Fitting a minibinder to a Bacteroidota RNA-binding protein

A tyrosine sits partway along a helical stretch of our target, an RNA-binding protein from Bacteroidota. Its ring offers a broad surface for packing, and its hydroxyl can form a hydrogen bond. Around it lie nonpolar side chains, with lysines farther along and a polar loop near the start of the chain.

The target sequence is: MRRSNTRSISEVIKEYVEAFKLKGKLGEVKVINGWSDVVGEKIAARTLEIKIFNRKLYVKIQSSIIRQELFMIRTELVKRLNEKAGDNVIDDLAFF

The starting minibinder, 82 residues long, is: SPFTQRTMLRLGRALAERLRRAGNRLDVDRLGRGVEVILYEPDPDRPDDPDAFVEVFHQVFGPEEITEASFLNALLKMAEAQ

This is the structural model for those sequences.
């Protein structure tokens, strides 16, 4: 295989992420990007805003019925979103 | 926002330097458009000008606003490349 000091782009990025303490921020991006896969296209289309603050996912949903249904299963949503991100990124989910 | 524009530009330049030092050969097809912007050689007349980086970013991505999300998504794509 390679015997030089050349490293893959992925290896360089991972070391850079560690050096600049960006792993948490990248985890948050993975959670947000995974939203549509976890909830499906119809619910994702009703999502007006999504953000993370202090390990809590805040989601603005246009439909009160959808908000209520998602709230009832929020523990499972948190679990699936963290699984999608490959890390324990969020502890809770709230709707507004 | 959690990032200032100046902070994003410093992070981007630090990444570009690491990529340049690490590679005998960079595979542009695997880097994605965000890394192409970061690896763009700065104007010799404006080597540390943050607006020069913003201009290059807009040339590659269009008139979209540079945000923490767009920078971190570019990083994510590069970290997932093989």
């Amino acid at each position: 295989m390679r015997r030089s000091n050349t490293r893959s782009i992925s290896e360089v990025i991972k070391e850079y992420v560690e050096a600049f303490k960006l792993k948490g921020k990248l985890g948050e991006v993975k959670v947000i990007n995974g939203w549509s896969d976890v909830v499906g296209e119809k619910i994702a289309a009703r999502t007006l805003e999504i953000k993370i603050f202090n390990r809590k996912l805040y989601v603005k949903i246009q439909s009160s019925i959808i908000r209520q249904e998602l709230f009832m299963i929020r523990t499972e949503l948190v679990k699936r979103l963290n699984e999608k991100a490959g890390d324990n990124v969020i502890d809770d989910l709230a709707f507004f | 926002s959690p990032f200032t524009q100046r902070t994003m530009l410093r992070l981007g330049r630090a990444l570009a330097e690491r990529l340049r030092r690490a590679g005998n050969r960079l595979d542009v097809d695997r880097l994605g458009r965000g890394v192409e912007v970061i690896l763009y050689e700065p104007d010799p007349d404006r080597p540390d000008d943050p607006d020069a980086f913003v201009e290059v970013f807009h040339q590659v991505f269009g008139p979209e606003e540079i945000t923490e999300a767009s920078f971190l998504n570019a990083l994510l794509k590069m970290a997932e490349a093989q």

That tyrosine is target Tyr16. It meets Leu11, Leu15 and Arg18 from the binder's first helix and Leu75 from its second. Each step below makes a replacement in the template, meaning the best design so far. Nothing here has been measured in the lab: the structures and the effects on binding are all a model's predictions.

The first step is L15I, which our model estimates diminishes binding. Binder Leu15, in the first helix, rests against target Ile13 and Tyr16. Isoleucine is just as large and just as greasy, but it branches next to the backbone, which changes its shape and suits a helix less well. The variant has no reliable placement on the target, so either explanation is an inference.

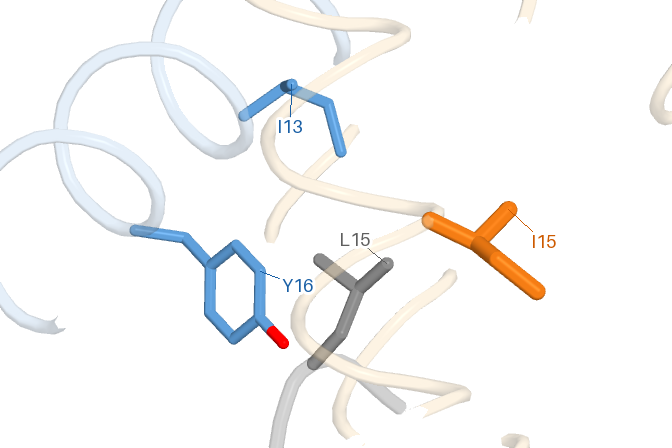
L15I laid onto the template's pose beside target Ile13 and Tyr16, with the old side chain gray, the new one orange and target residues blue. Throughout, dashed lines are the polar contacts of just the one model drawn; only those that persist from model to model count as bonds in the text.

Carrying L15V, the modelled complex appears less stable than the template. Again the model cannot settle on a pose. Valine shares isoleucine's early branch and is shorter, so the two results together suggest that nonpolar character alone is not enough beside target Ile13 and Tyr16. The binder keeps Leu15.

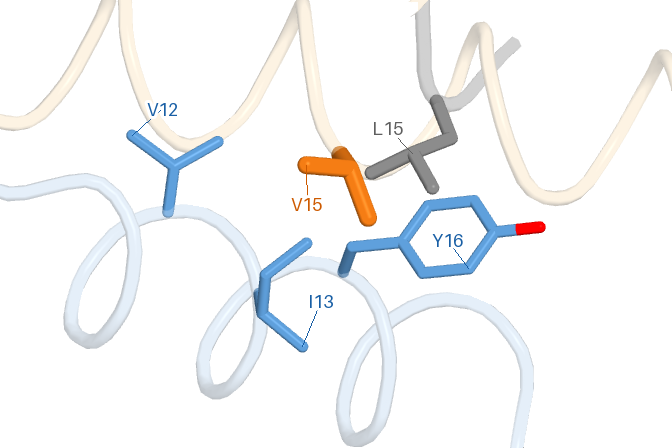
L15V laid onto the template's pose, with target Val12, Ile13 and Tyr16.

With A81R, predicted binding holds steady. Binder Ala81, at the end of the second helix, only grazes target Ser10, and arginine does no more. A long, charged side chain presumably has room at this edge but finds no partner. The template is unchanged.

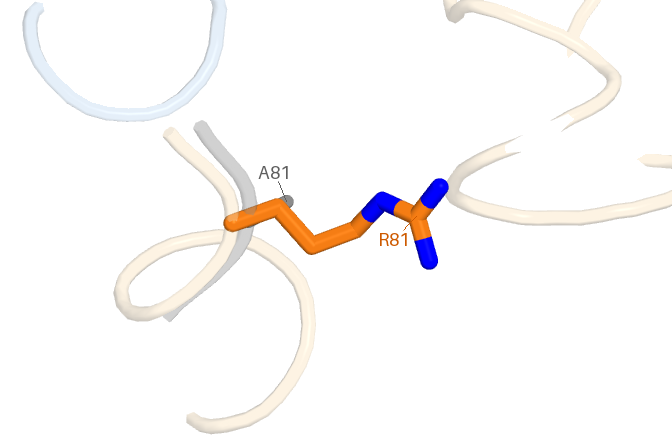
A81R, with no target residue near enough to be drawn.

The model estimates that L72V reduces binding. Binder Leu72, in the second helix, lies against target Lys25, Leu26 and Val29, a patch where even the lysine can offer a nonpolar stem. The valine variant cannot be placed with confidence. Its shorter reach and poorer fit to a helix are plausible causes, and it is set aside.

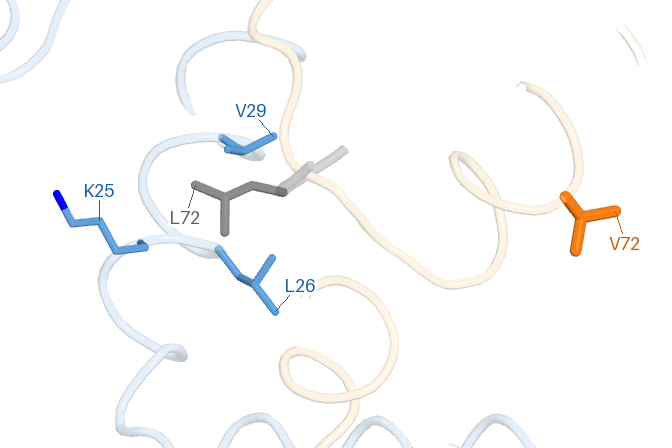
L72V laid onto the template's pose, with target Lys25, Leu26 and Val29.

Carrying L72F, the computed complex appears more stable than the template. Phenylalanine keeps the packing on target Lys25 and Leu26 and trades Val29 for Leu22. Elsewhere, binder Phe3 meets target Lys25, and binder Arg25 forms a backbone-to-backbone hydrogen bond with target Arg7. The benefit could come from the larger ring or from these wider adjustments. This design becomes the template.

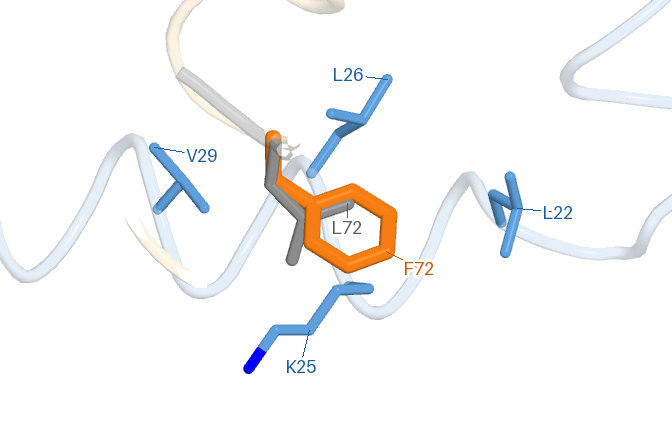
L72F among target Leu22, Lys25, Leu26 and Val29.

With M78I, predicted binding weakens sharply. Binder Met78, in the second helix, leans on target Ile13. Isoleucine touches that residue and also target Ile9 and Ser10, while neighboring binder Ala79 loses its own contact with Ile13. A stiff, branched side chain may seat the helix less well than flexible methionine, though the contacts hardly account for so large a drop. Met78 stays.

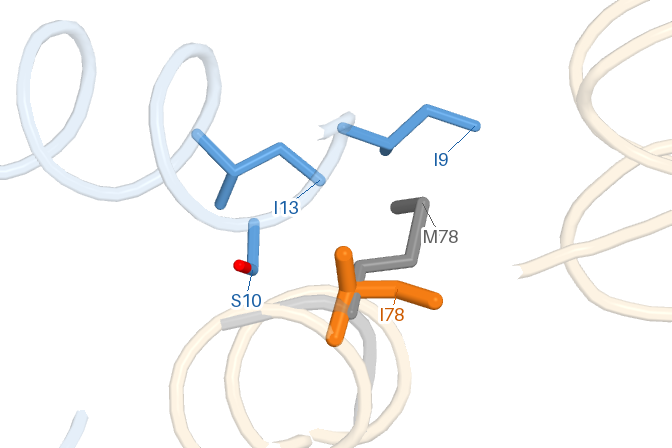
M78I beside target Ile9, Ser10 and Ile13.

Our model estimates that A22N greatly diminishes binding. Binder Ala22, in the first helix, only brushes target Arg7 and Val12, and the asparagine variant yields no dependable pose. A light contact need not mean spare room: a larger, polar group may crowd this spot, and asparagine also favors a helix much less than alanine does. The replacement is dropped.

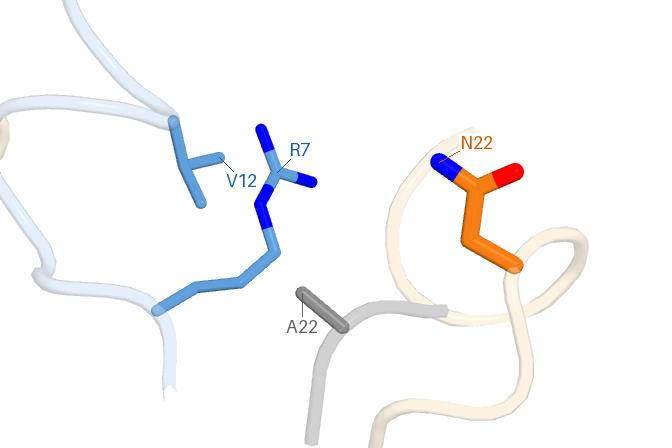
A22N laid onto the template's pose, with target Arg7 and Val12.

Carrying L19F, the modelled complex appears far less stable than the template. Binder Leu19, also in the first helix, nestles against target Ile9 and Val12. Phenylalanine preserves the nonpolar chemistry, yet the model no longer docks the binder with confidence. The rigid ring may simply be too bulky here.

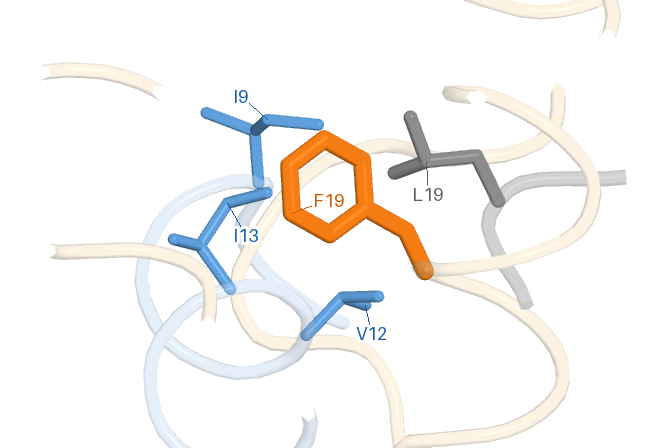
L19F laid onto the template's pose, with target Ile9, Val12 and Ile13.

With L19N, binding is expected to weaken greatly. Here too the pose is uncertain. The side chains of target Ile9 and Val12 offer an amide no hydrogen bonds to replace those it would make with water. Taken with the previous step, this suggests that the position needs both leucine's shape and its oiliness, and the binder retains Leu19.

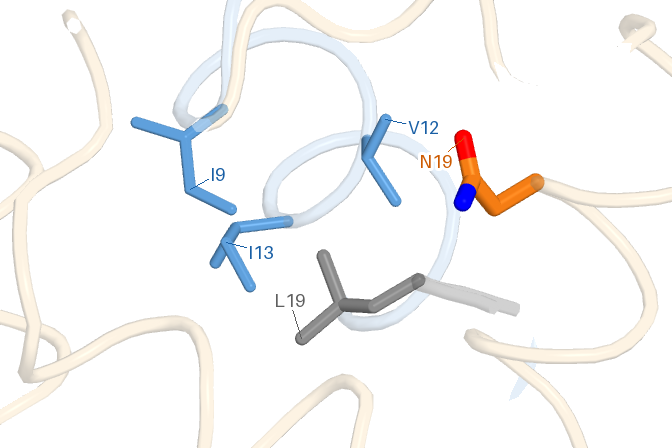
L19N laid onto the template's pose, with target Ile9, Val12 and Ile13.

The model estimates that N24Y boosts binding. Binder Asn24 sits in a loop and has no lasting contact with the target. Tyrosine there packs against target Asn5, Ser8 and Ile9 and hydrogen-bonds to the backbone of Arg7. A ring with a polar tip seems well matched to this region, where the target's polar loop gives way to nonpolar helix surface.

The binder also shifts on the target. Its Leu39 now meets target Ile9, and its Asp49 and Ala52 make backbone hydrogen bonds to target Arg3. In exchange, binder Phe3 leaves target Lys25, binder Leu11 leaves target Phe20, and binder Arg25 loses its bond to target Arg7. The gain may reflect this whole rearrangement. Tyr24 joins Phe72 in the template.

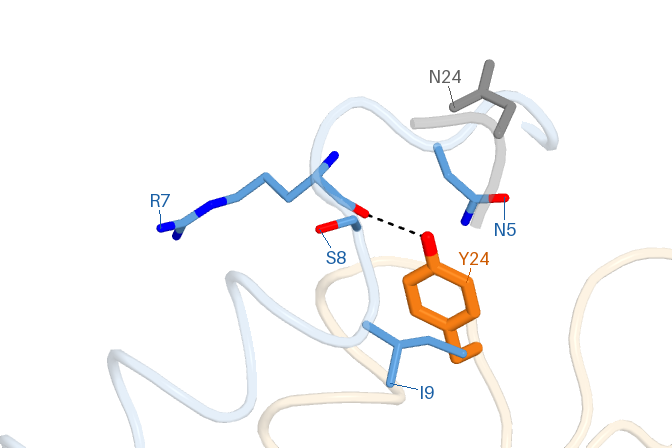
N24Y with the old binder laid onto the new pose, beside target Asn5, Arg7, Ser8 and Ile9.

Carrying A52K, the computed complex appears about as stable as the template. Binder Ala52, in a loop, has a backbone hydrogen bond to target Arg3, whereas lysine makes no persistent contact. That bond apparently contributes little. With nothing gained, alanine stays.

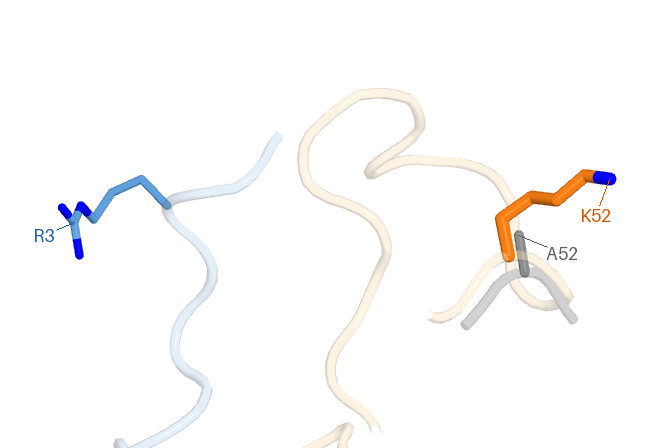
A52K near target Arg3.

With N73K, predicted binding falls steeply. Binder Asn73, in the second helix, hydrogen-bonds to target Asn33, and lysine finds no steady partner in its place. Binder Phe72 also loses target Leu26, although binder Leu11 regains target Phe20. The short amide, able to donate and accept hydrogen bonds, probably positions this helix in a way that a long, positive side chain cannot. The template keeps Asn73.

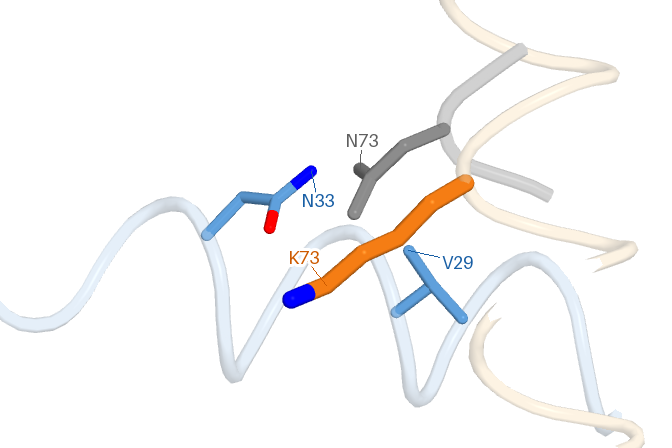
N73K near target Val29 and Asn33.

Our model estimates that A52W leaves binding essentially unchanged. Tryptophan finds no stable hold on the target, and the backbone bonds from binder positions 52 and 49 to target Arg3 both disappear. This strengthens the inference that those loop bonds are dispensable. The replacement is not carried forward.

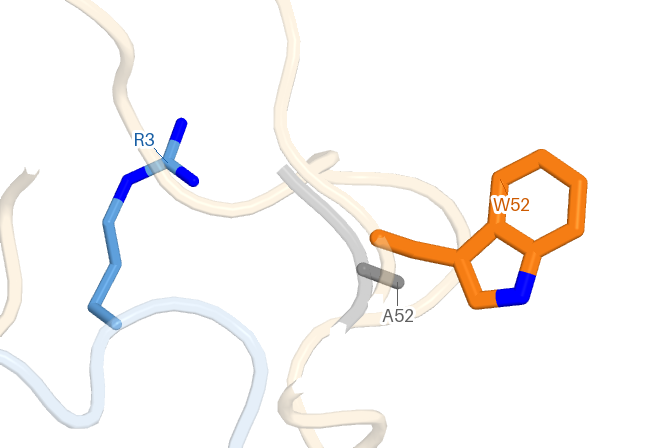
A52W near target Arg3.

Carrying F72L, which restores the starting residue, the modelled complex appears more stable than the template. Binder Phe72 by now touches target Leu22, Lys25, Leu26 and Val29, and leucine covers the same patch. The differences lie elsewhere: binder Leu11 returns to target Phe20, and binder Phe71 settles against target Tyr16.

Phenylalanine is thus favored before the binder has Tyr24, and leucine afterward. Perhaps, in the shifted pose, the smaller side chain lets both helices sit more snugly. A replacement is worth retesting once the pose has moved. Leu72 goes back into the template.

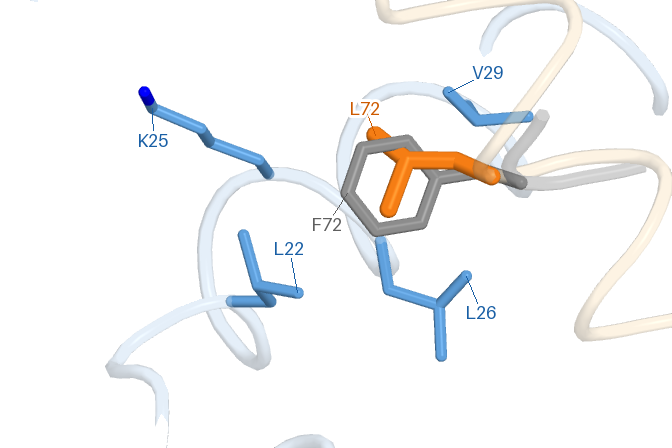
F72L among target Leu22, Lys25, Leu26 and Val29.

With D49W, computed binding weakens severely. Binder Asp49, in a loop, has a backbone hydrogen bond to target Arg3. Tryptophan instead lies on target Ile9, and the pose changes. Binder Leu19 and Leu39 both lose Ile9, and binder Leu72 loses target Leu22, while binder Met78 picks up target Ile13. Since the Arg3 bond can be lost at little cost, the likelier problem is a large ring displacing established packing. Asp49 remains.

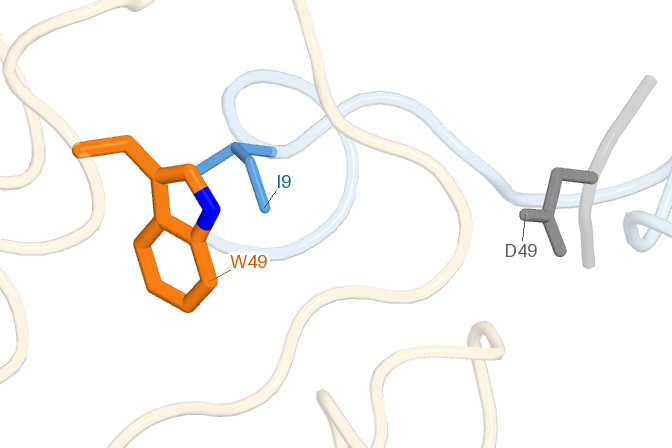
D49W with the old binder laid onto the new pose, beside target Ile9.

The model estimates that L76Y strongly diminishes binding. Binder Leu76, in the second helix, sits against target Leu26 and Lys30. Tyrosine keeps Lys30 and reaches target Asn33 but gives up Leu26. Exchanging a leucine-to-leucine contact for a more polar neighbor probably buries nonpolar surface less well, and the template keeps its leucine.

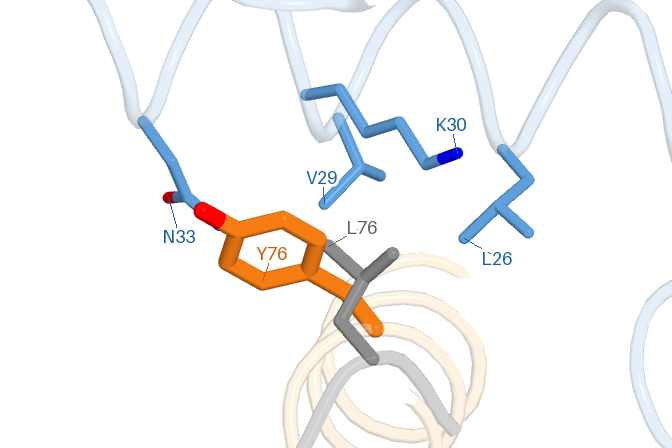
L76Y among target Leu26, Val29, Lys30 and Asn33.

Carrying R46E, the predicted complex appears about as stable as the template. Binder Arg46, in a loop, has a backbone hydrogen bond to target Arg3, and glutamate preserves it, as might be expected of a bond that does not use the replaced side chain. The salt bridge between binder Glu68 and target Lys25 disappears without an evident net cost. The template stays as it is.

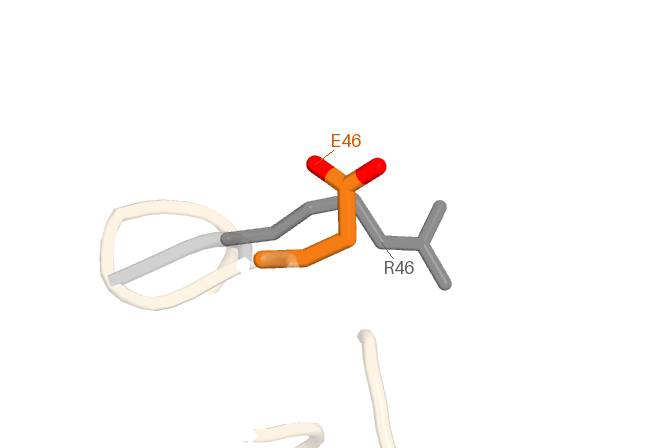
R46E, with no target residue near enough to be drawn.

The best design overall is: SPFTQRTMLRLGRALAERLRRAGYRLDVDRLGRGVEVILYEPDPDRPDDPDAFVEVFHQVFGPEEITEASFLNALLKMAEAQ

Because position 72 returns to leucine, this design differs from the start only by N24Y. It is predicted to bind far better than the starting design, and the model is confident in its interface.

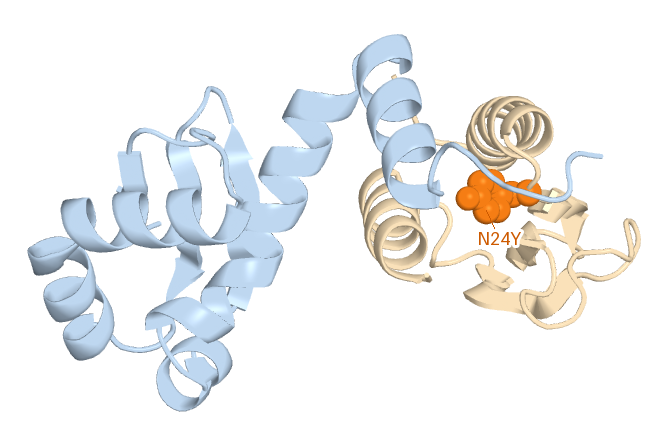
The final complex, with the target pale blue, the binder pale orange and the N24Y side chain as orange spheres.

The predictions favor a binder that covers the target's nonpolar helical surface with closely fitting side chains. On the first helix, that means Leu15 against target Tyr16 and Leu19 against target Ile9 and Val12, with a small alanine at position 22. On the second, it means Leu72 on the patch from target Leu22 to Val29, Leu76 against target Leu26 and Lys30, and the short amide of Asn73 paired with target Asn33. Methionine is preferred to isoleucine at binder position 78. Binder Leu11, Arg18, Phe71 and Leu75 also surround target Tyr16, though no step tests them. A tyrosine at binder position 24 extends the interface onto the target's loop, supplying both packing and a hydrogen bond.

The predictions disfavor valine or isoleucine at the helical contacts where they are tried, asparagine at binder positions 19 and 22, lysine at 73, and bulky rings at 19, 49 and 76. The replacements at binder positions 46, 52 and 81 make little computed difference, so the fit of the helices and of Tyr24 is what most deserves preserving.